The target is isoprenyl synthetase from Bacteroidota.

Target sequence: MDIKKYTALIDGELSQIGFPDSPNQLYDPLCYFLQIGGKRIRPMLTLLGAELFGGTYEKAMSQALSIEVFHNFTLIHDDIMDEAPLRRNFQTIHEKWNRDVAILSGDVLMIKAYQLLGQIEGKLLPDAFALFNKTAIEVCEGQQMDMDFEQRSDVTIDEYIEMIRLKTSVLLGCALEMGAIVAEASSNDRALIYDFGQHIGIAFQIQDDILDLYADPDKFGKQVGGDVIANKKTMLHLTAVQNATKEQLEVLKQLQNEDNVELKVDRTRRLFDQLDIRSLCEARMQEHYDIAMQSLAKIEVEEAQKAKLIGLANFLMNREV

Starting binder sequence: DSDDVKAVAILAEIIALVYLAINEDRDYRRGRDGEEDREARDEEDEEVIDEAEEEVEELEEEQ

This is the structural model for those sequences.
Amino acid sequence: MDIKKYTALIDGELSQIGFPDSPNQLYDPLCYFLQIGGKRIRPMLTLLGAELFGGTYEKAMSQALSIEVFHNFTLIHDDIMDEAPLRRNFQTIHEKWNRDVAILSGDVLMIKAYQLLGQIEGKLLPDAFALFNKTAIEVCEGQQMDMDFEQRSDVTIDEYIEMIRLKTSVLLGCALEMGAIVAEASSNDRALIYDFGQHIGIAFQIQDDILDLYADPDKFGKQVGGDVIANKKTMLHLTAVQNATKEQLEVLKQLQNEDNVELKVDRTRRLFDQLDIRSLCEARMQEHYDIAMQSLAKIEVEEAQKAKLIGLANFLMNREV
Amino acid sequence: DSDDVKAVAILAEIIALVYLAINEDRDYRRGRDGEEDREARDEEDEEVIDEAEEEVEELEEEQ
């Protein structure tokens, strides 16, 4: 199980997708975008999901590519919506060509993802199609919720967790379950691996919010408190709003307008400390971690070996940076 | 028994990869997508991968 080997296999397969040469203004951007590269994590999850349940990674390759092509579609359109000039230090498609080309290029990738998905045994297609369609809609809903939350002052913690689940974790769950479908795993095993991936993903997302403020600054190597500086409505902020007194809410609002970055971060952290925000957020993170471990426990492996998996997950959950 | 060791190795890789996916998203959402940031992420990702591979190697040695 060499992750670098899988990355090379996936990159090789992506380069051989075989987009037409013409019209070149449509297809050159797609070749360009796929060459920017990436870690190819999501297609690797599909390959591993198949192997976990007794399949071969070769049988799941087309579905793994479908997941990655869909992911790249979302990146192209997200870059447009974010007005991002760069991705991985390369010009985005809408900057290098134009907005209309980027829209069409994304549309083509969405269709290409379905073409790759459809290269599956016919008896498995209904399940693969249902999972992929559900996931694709959920990712769009998560993106819309994220945008809507920017304009709202009444976002709840449960709404925030649902948004991060839809925007990121459902695709991770889908990638894993798609591999399980190709391997013809039982409905129960498909649900177990989906729930595991989804809930451990949510736990790591909440951890990420906590560590942006609470990581050890000496080990982090970067500015701590970037989300506070940018006034982002993360798990920490929303938990503080829910638990603050009227006076504390006024302090938080004043801090959002503070121009002195160091003072802003320090005073915000002190306010969150008074409200016990770190512990409250860690409790919600732990809830999702526990659900993920319950799903893991039902996957049939020896208990001593499960302890090592729990050890790795705990190591990652307790990282200082 | 051998199937159990293989399954645990795969699950360890899955945990590591989910963690890496979330961290990549974090860097993007916070504008840390430049060359220096990617190099720092690559080093951290390699450490996580090495930890997962160590767990696999320990399981294989117990065979």

All structures and binding outcomes here are computed predictions, not measurements.

## Variant 1

In the binder's first helix, Val5 grazes target Gln305 and Leu20 grazes target Ile41. What does Val5→Leu + Leu20→Pro do?

Result: The pair is predicted to be very harmful, so the starting design remains the running best. No reliable binding arrangement emerges. Proline lacks the backbone hydrogen that a helix relies on, making it the likelier culprit.

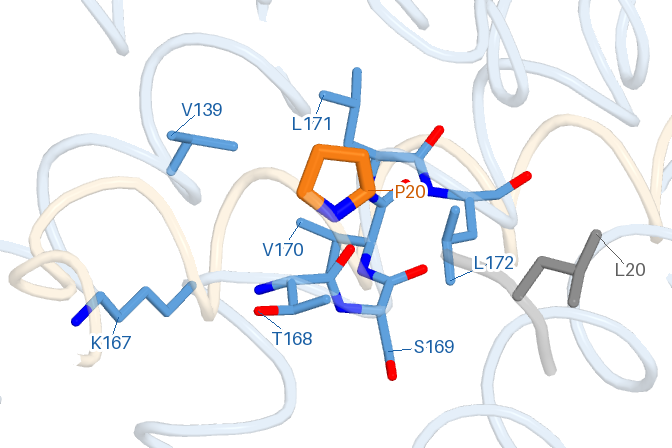
Leu20→Pro is overlaid on the earlier design's pose, with the old side chain gray, the new one orange and target residues, including Lys167, Thr168 and Leu172, blue. In every panel, a dashed line is a polar contact in that particular model; the text follows the consensus of the predictions, so the two can differ.

## Variant 2

Binder Tyr28 hydrogen-bonds to target Asp79 and Arg87, while Asp33, in the binder's loop, bonds to the backbone of target Arg88. How does Tyr28→Asp + Asp33→Gly fare?

Result: It is predicted to be harmless, but brings no gain and is not kept. Asp28 forms salt bridges with target Arg87 and Arg88, and Gly33 makes a backbone hydrogen bond to target Asn89. The new polar contacts may simply offset the old.

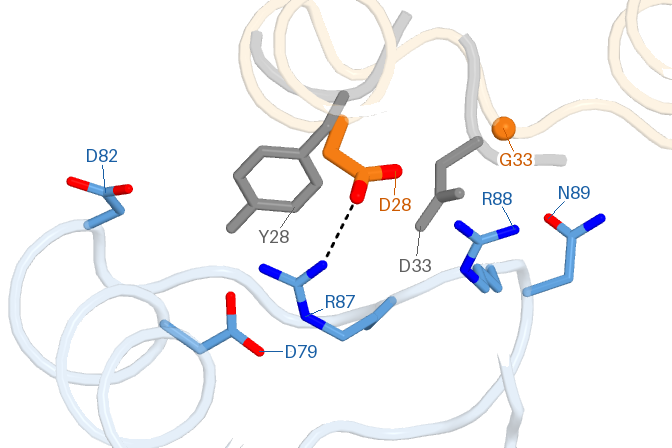
Tyr28→Asp + Asp33→Gly is shown with target Asp79, Arg87, Arg88 and Asn89.

## Variant 3

Binder Leu11 sits among target Leu52, Leu296, Ile299 and Leu309, while Asp37, in the binder's second helix, has no lasting contact. What follows from Leu11→Asn + Asp37→Glu?

Result: Affinity is expected to fall sharply, and the running best stands. The binder can no longer be placed with confidence, probably because a polar amide is costly to bury among hydrocarbon side chains.

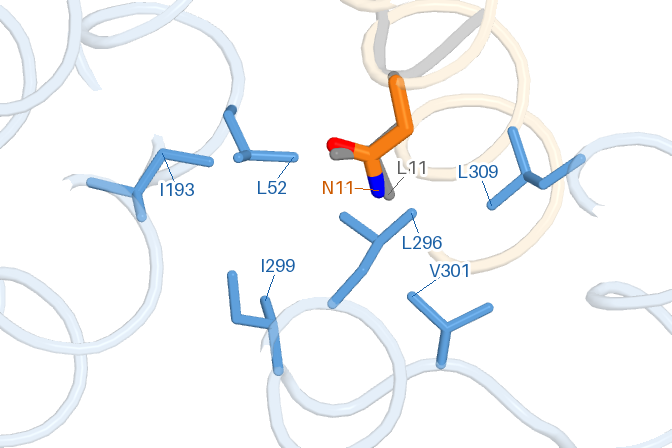
Leu11→Asn is shown among target Leu52, Leu296, Ile299 and Leu309.

## Variant 4

Binder Asp4 lies near target Glu302, another negative charge, and binder Tyr28 bonds to target Asp79 and Arg87. What is the effect of Asp4→Gln + Tyr28→Asp?

Result: Predicted affinity is about the same, and neither substitution is kept. Gln4 hydrogen-bonds to the backbone of target Glu300 and Glu302, and Asp28 pairs with target Arg87. Losses elsewhere, including the salt bridge from binder Glu58 to target Lys308, may cancel any benefit.

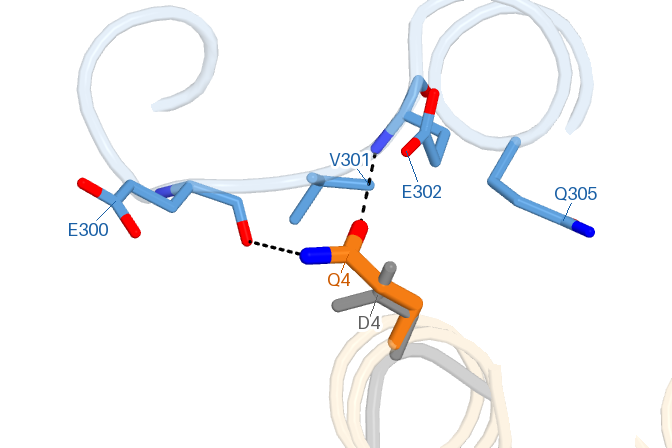
Asp4→Gln appears beside target Glu300, Val301 and Glu302.

## Variant 5

In the binder's first helix, Ile10 rests against target Met1, Leu48, Glu51 and Leu52, and Val18 against target Leu45, Ile200 and Phe204. What happens with Ile10→His + Val18→Phe?

Result: The pair is expected to reduce affinity and is dropped. His10 loses target Met1 and Leu48, while Phe18 additionally reaches target Leu172, Leu176 and Gly197. Histidine may be too polar for its site, or the phenyl ring may crowd its neighbors despite the added contacts.

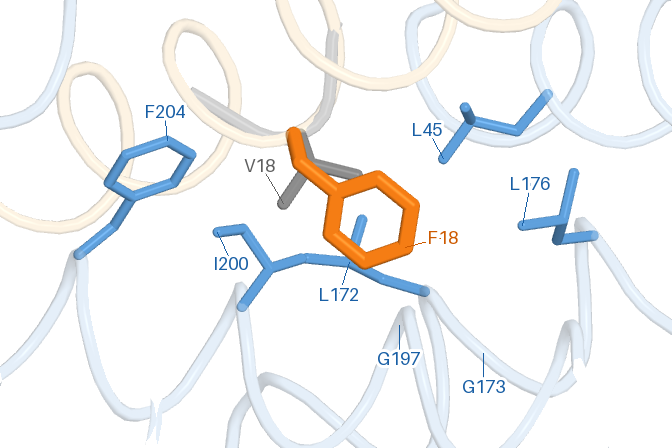
Val18→Phe is shown with target Leu45, Leu172, Leu176, Ile200 and Phe204.

## Variant 6

Binder Leu17 nestles against target Ile3, Ile41, Met44 and Leu45. Binder Arg38 bonds to the backbone of target Arg88, despite their like charges. How does Leu17→Lys + Arg38→Met turn out?

Result: This variant is predicted to be very harmful and is discarded. It yields no dependable complex. Placing lysine's charge in a hydrophobic patch is the more plausible cause, though the two effects are not separated.

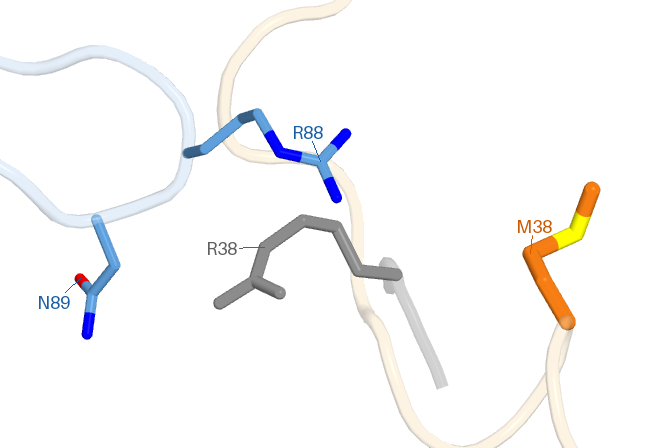
Arg38→Met is overlaid on the earlier design's pose, with target Arg88 and Asn89.

## Variant 7

Binder Val5 brushes target Gln305, and binder Tyr28 bonds to target Asp79 and Arg87. What comes of Val5→Thr + Tyr28→Asn?

Result: The substitutions are predicted to be harmless, leaving the running best unchanged. Thr5 still brushes Gln305, while Asn28 loses the hydrogen bonds and only skims Arg87. Together with the aspartate variants, this suggests that the tyrosine is dispensable.

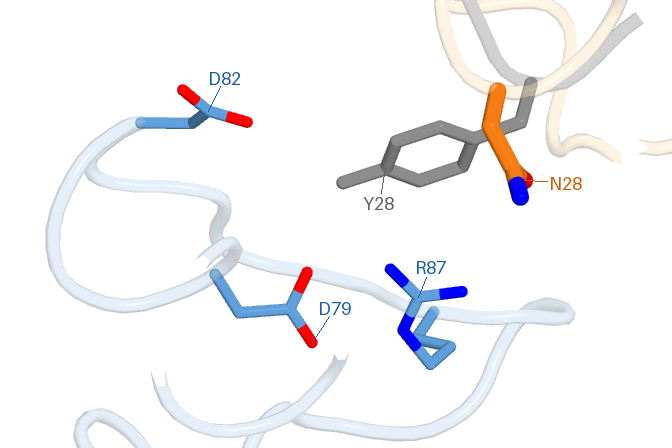
Tyr28→Asn appears with target Asp79, Asp82 and Arg87.

## Variant 8

Binder Arg30 forms salt bridges with target Asp208, Asp209, Asp212 and Asp227, and binder Ile49 leans on target Ile3. What does Arg30→Leu + Ile49→Met do?

Result: Little change in affinity is expected, and the pair is not adopted. Leu30 gives up the salt bridges, and both new residues touch the target only lightly. Binder Arg26 gains a salt bridge to target Asp212, which may compensate.

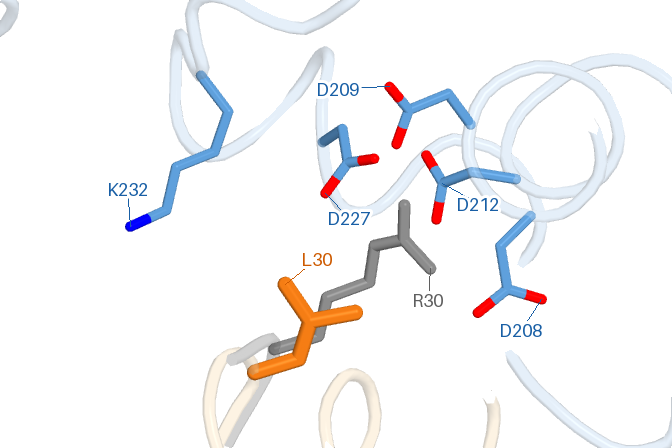
Arg30→Leu is shown with target Asp208, Asp209, Asp212 and Asp227.

## Variant 9

Binder Leu17 contacts target Ile3, Ile41, Met44 and Leu45, while binder Glu58 pairs with target Lys308. How does Leu17→His + Glu58→Phe fare?

Result: It is expected to reduce affinity greatly and is set aside. No trustworthy pose is found. As with lysine, a more polar residue at position 17 probably suits the hydrophobic patch poorly, although removing Glu58's charge may contribute.

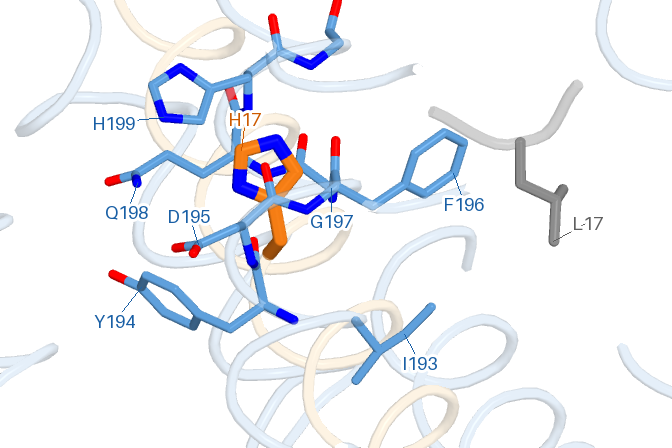
Leu17→His is overlaid on the earlier design's pose, with target residues including Ile193, Phe196 and Ile200.

## Variant 10

Binder Val8 fits against target Val301, Gln305 and Leu309, and binder Asp42 forms a salt bridge with target Lys39. What follows from Val8→Leu + Asp42→Tyr?

Result: The pair is predicted to be harmful and is not kept. Leu8 trades target Val301 for Lys308, and binder Leu11 loses touch with target Ile299. Tyr42 lies against Lys39 without the charge pairing. Either extra bulk at position 8 or the missing salt bridge could be responsible.

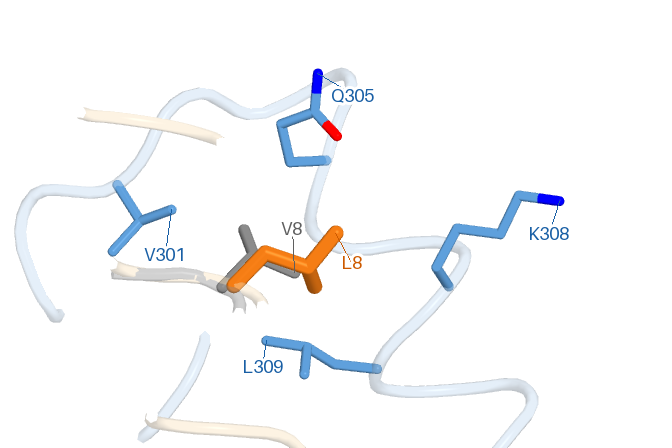
Val8→Leu appears with target Val301, Gln305, Lys308 and Leu309.

## Variant 11

Glu13, in the binder's first helix, rests on target Met1, and Glu55, in its second, grazes target Lys308. What happens with Glu13→Ile + Glu55→Val?

Result: This pair is expected to enhance affinity greatly and becomes the running best. Ile13 keeps Met1 and adds target Ile3 and Leu48, while Val55 still only grazes Lys308. Replacing a charge with hydrocarbon at position 13 plausibly extends the hydrophobic interface, though neither substitution is tested alone.

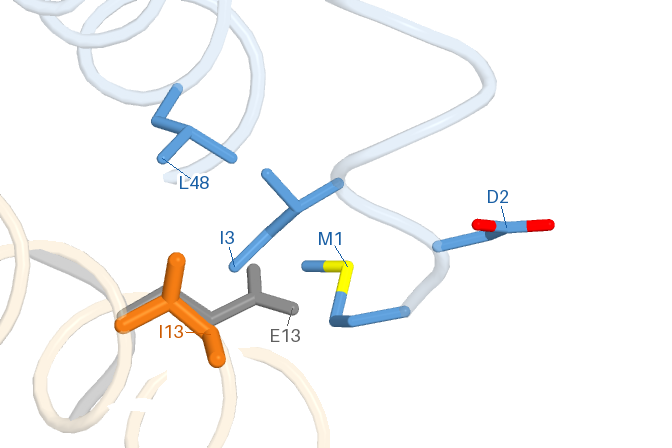
Glu13→Ile is shown with target Met1, Ile3 and Leu48.

## Variant 12

In the new running best, binder Asp33 bonds to the backbone of target Arg88, and binder Leu59 lies against target Gln305 and Lys308. What is the effect of Asp33→Leu + Leu59→Asn?

Result: The variant is predicted to be harmful and is dropped. Leu33 leaves Arg88 and merely brushes target Asn89, while Asn59 exchanges packing for a hydrogen bond to Gln305. That bond apparently does not repay the losses.

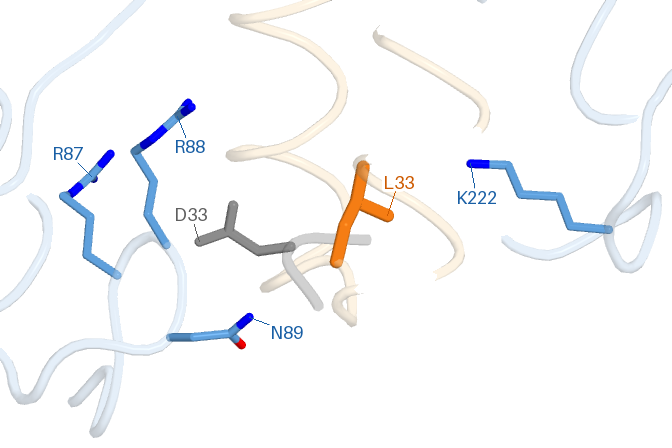
Asp33→Leu appears with target Arg87, Arg88 and Asn89.

## Variant 13

Binder Arg30 pairs with target Asp208, Asp209, Asp212 and Asp227, and binder Asp33 bonds to the backbone of target Arg88. How does Arg30→Met + Asp33→Met turn out?

Result: A large reduction in affinity is expected, so the running best stands. Met30 only skims target Gly226 and Asp227, and Met33 target Asn89. Leu30 and Gly33 are each tolerated in earlier variants, so the cost may come from losing both polar anchors together, or from a bulky hydrophobic residue at position 33.

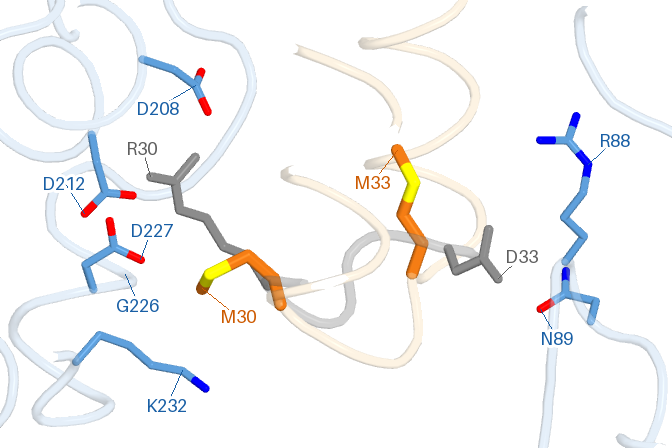
Arg30→Met + Asp33→Met is shown with target Arg88, Asn89, Asp208, Asp212 and Asp227.

## Variant 14

Binder Tyr19 lies against target Phe204, Leu316 and Arg319, hydrogen-bonding to the arginine. Binder Glu58 now only brushes target Lys308. What comes of Tyr19→Phe + Glu58→Leu?

Result: The pair is expected to reduce affinity and is not adopted. Phe19 preserves the packing but lacks the hydrogen bond, and Leu58 stays in light contact with Lys308. This suggests that the tyrosine hydroxyl matters, without ruling out a cost at position 58.

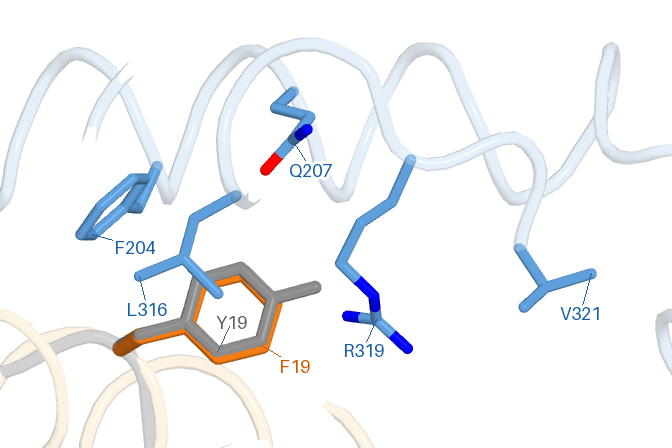
Tyr19→Phe appears with target Phe204, Leu316 and Arg319.

## Variant 15

Binder Val8 contacts target Val301, Gln305 and Leu309, and binder Glu62 forms a salt bridge with target Lys308. What does Val8→Ala + Glu62→Asp do?

Result: It is predicted to be helpful and becomes the running best. Ala8 touches only Gln305, and Asp62 retains the salt bridge. Binder Ile15 regains target Ala313, and binder Val55 reaches target Leu312. A smaller residue at position 8 may let the helices settle closer, consistent with the poorer Leu8 variant, though Asp62 may share the credit.

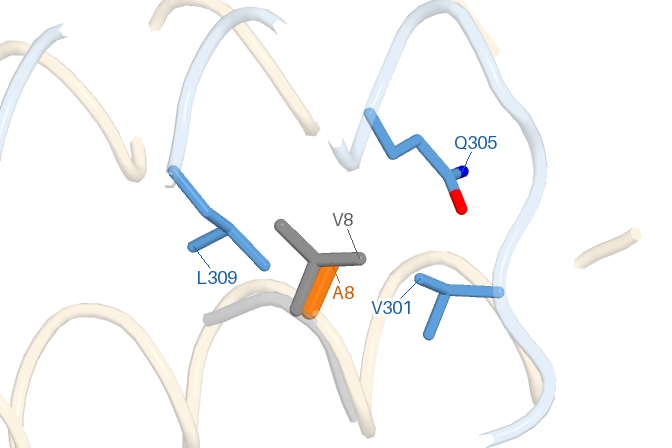
Val8→Ala is shown with target Val301, Gln305 and Leu309.

## What the target wants

The best design overall carries Val8→Ala + Glu13→Ile + Glu55→Val + Glu62→Asp and is predicted to bind far better than the start.

Final binder sequence: DSDDVKAAAILAIIIALVYLAINEDRDYRRGRDGEEDREARDEEDEEVIDEAEEVVEELEEDQ

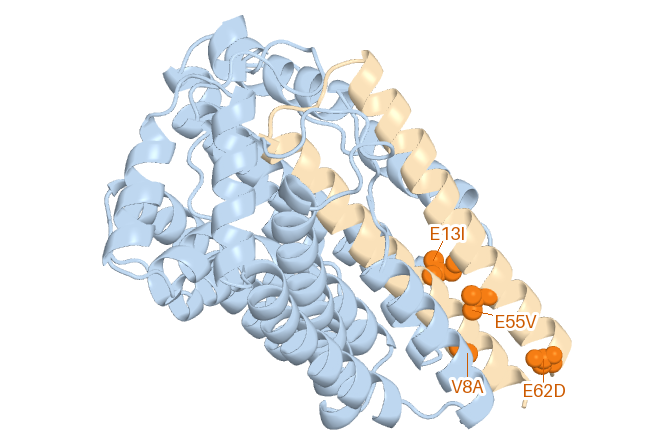
The final complex shows the target in pale blue and the binder in pale orange, with side chains that differ from the start as orange spheres.

The predictions favor a continuous hydrophobic face on the binder's first helix. Ile10, Leu11, Ile13, Leu17 and Val18 carry it, along with the untested Ile14, Ile15 and Ile22. They also favor a small residue at binder position 8 and a tyrosine at 19 that can hydrogen-bond to target Arg319. On the second helix, the favored design sets Val55, Leu59 and an acidic residue at 62 against target Lys308.

Binder position 28 accepts several polar side chains, but at least one of the Arg30 and Asp33 anchors seems worth keeping. The predictions argue against proline within the first helix, polar or charged residues at 10, 11 and 17, added bulk at 8 and 18, and large hydrophobic residues at 33. Because every variant pairs two substitutions, each of these preferences remains an inference.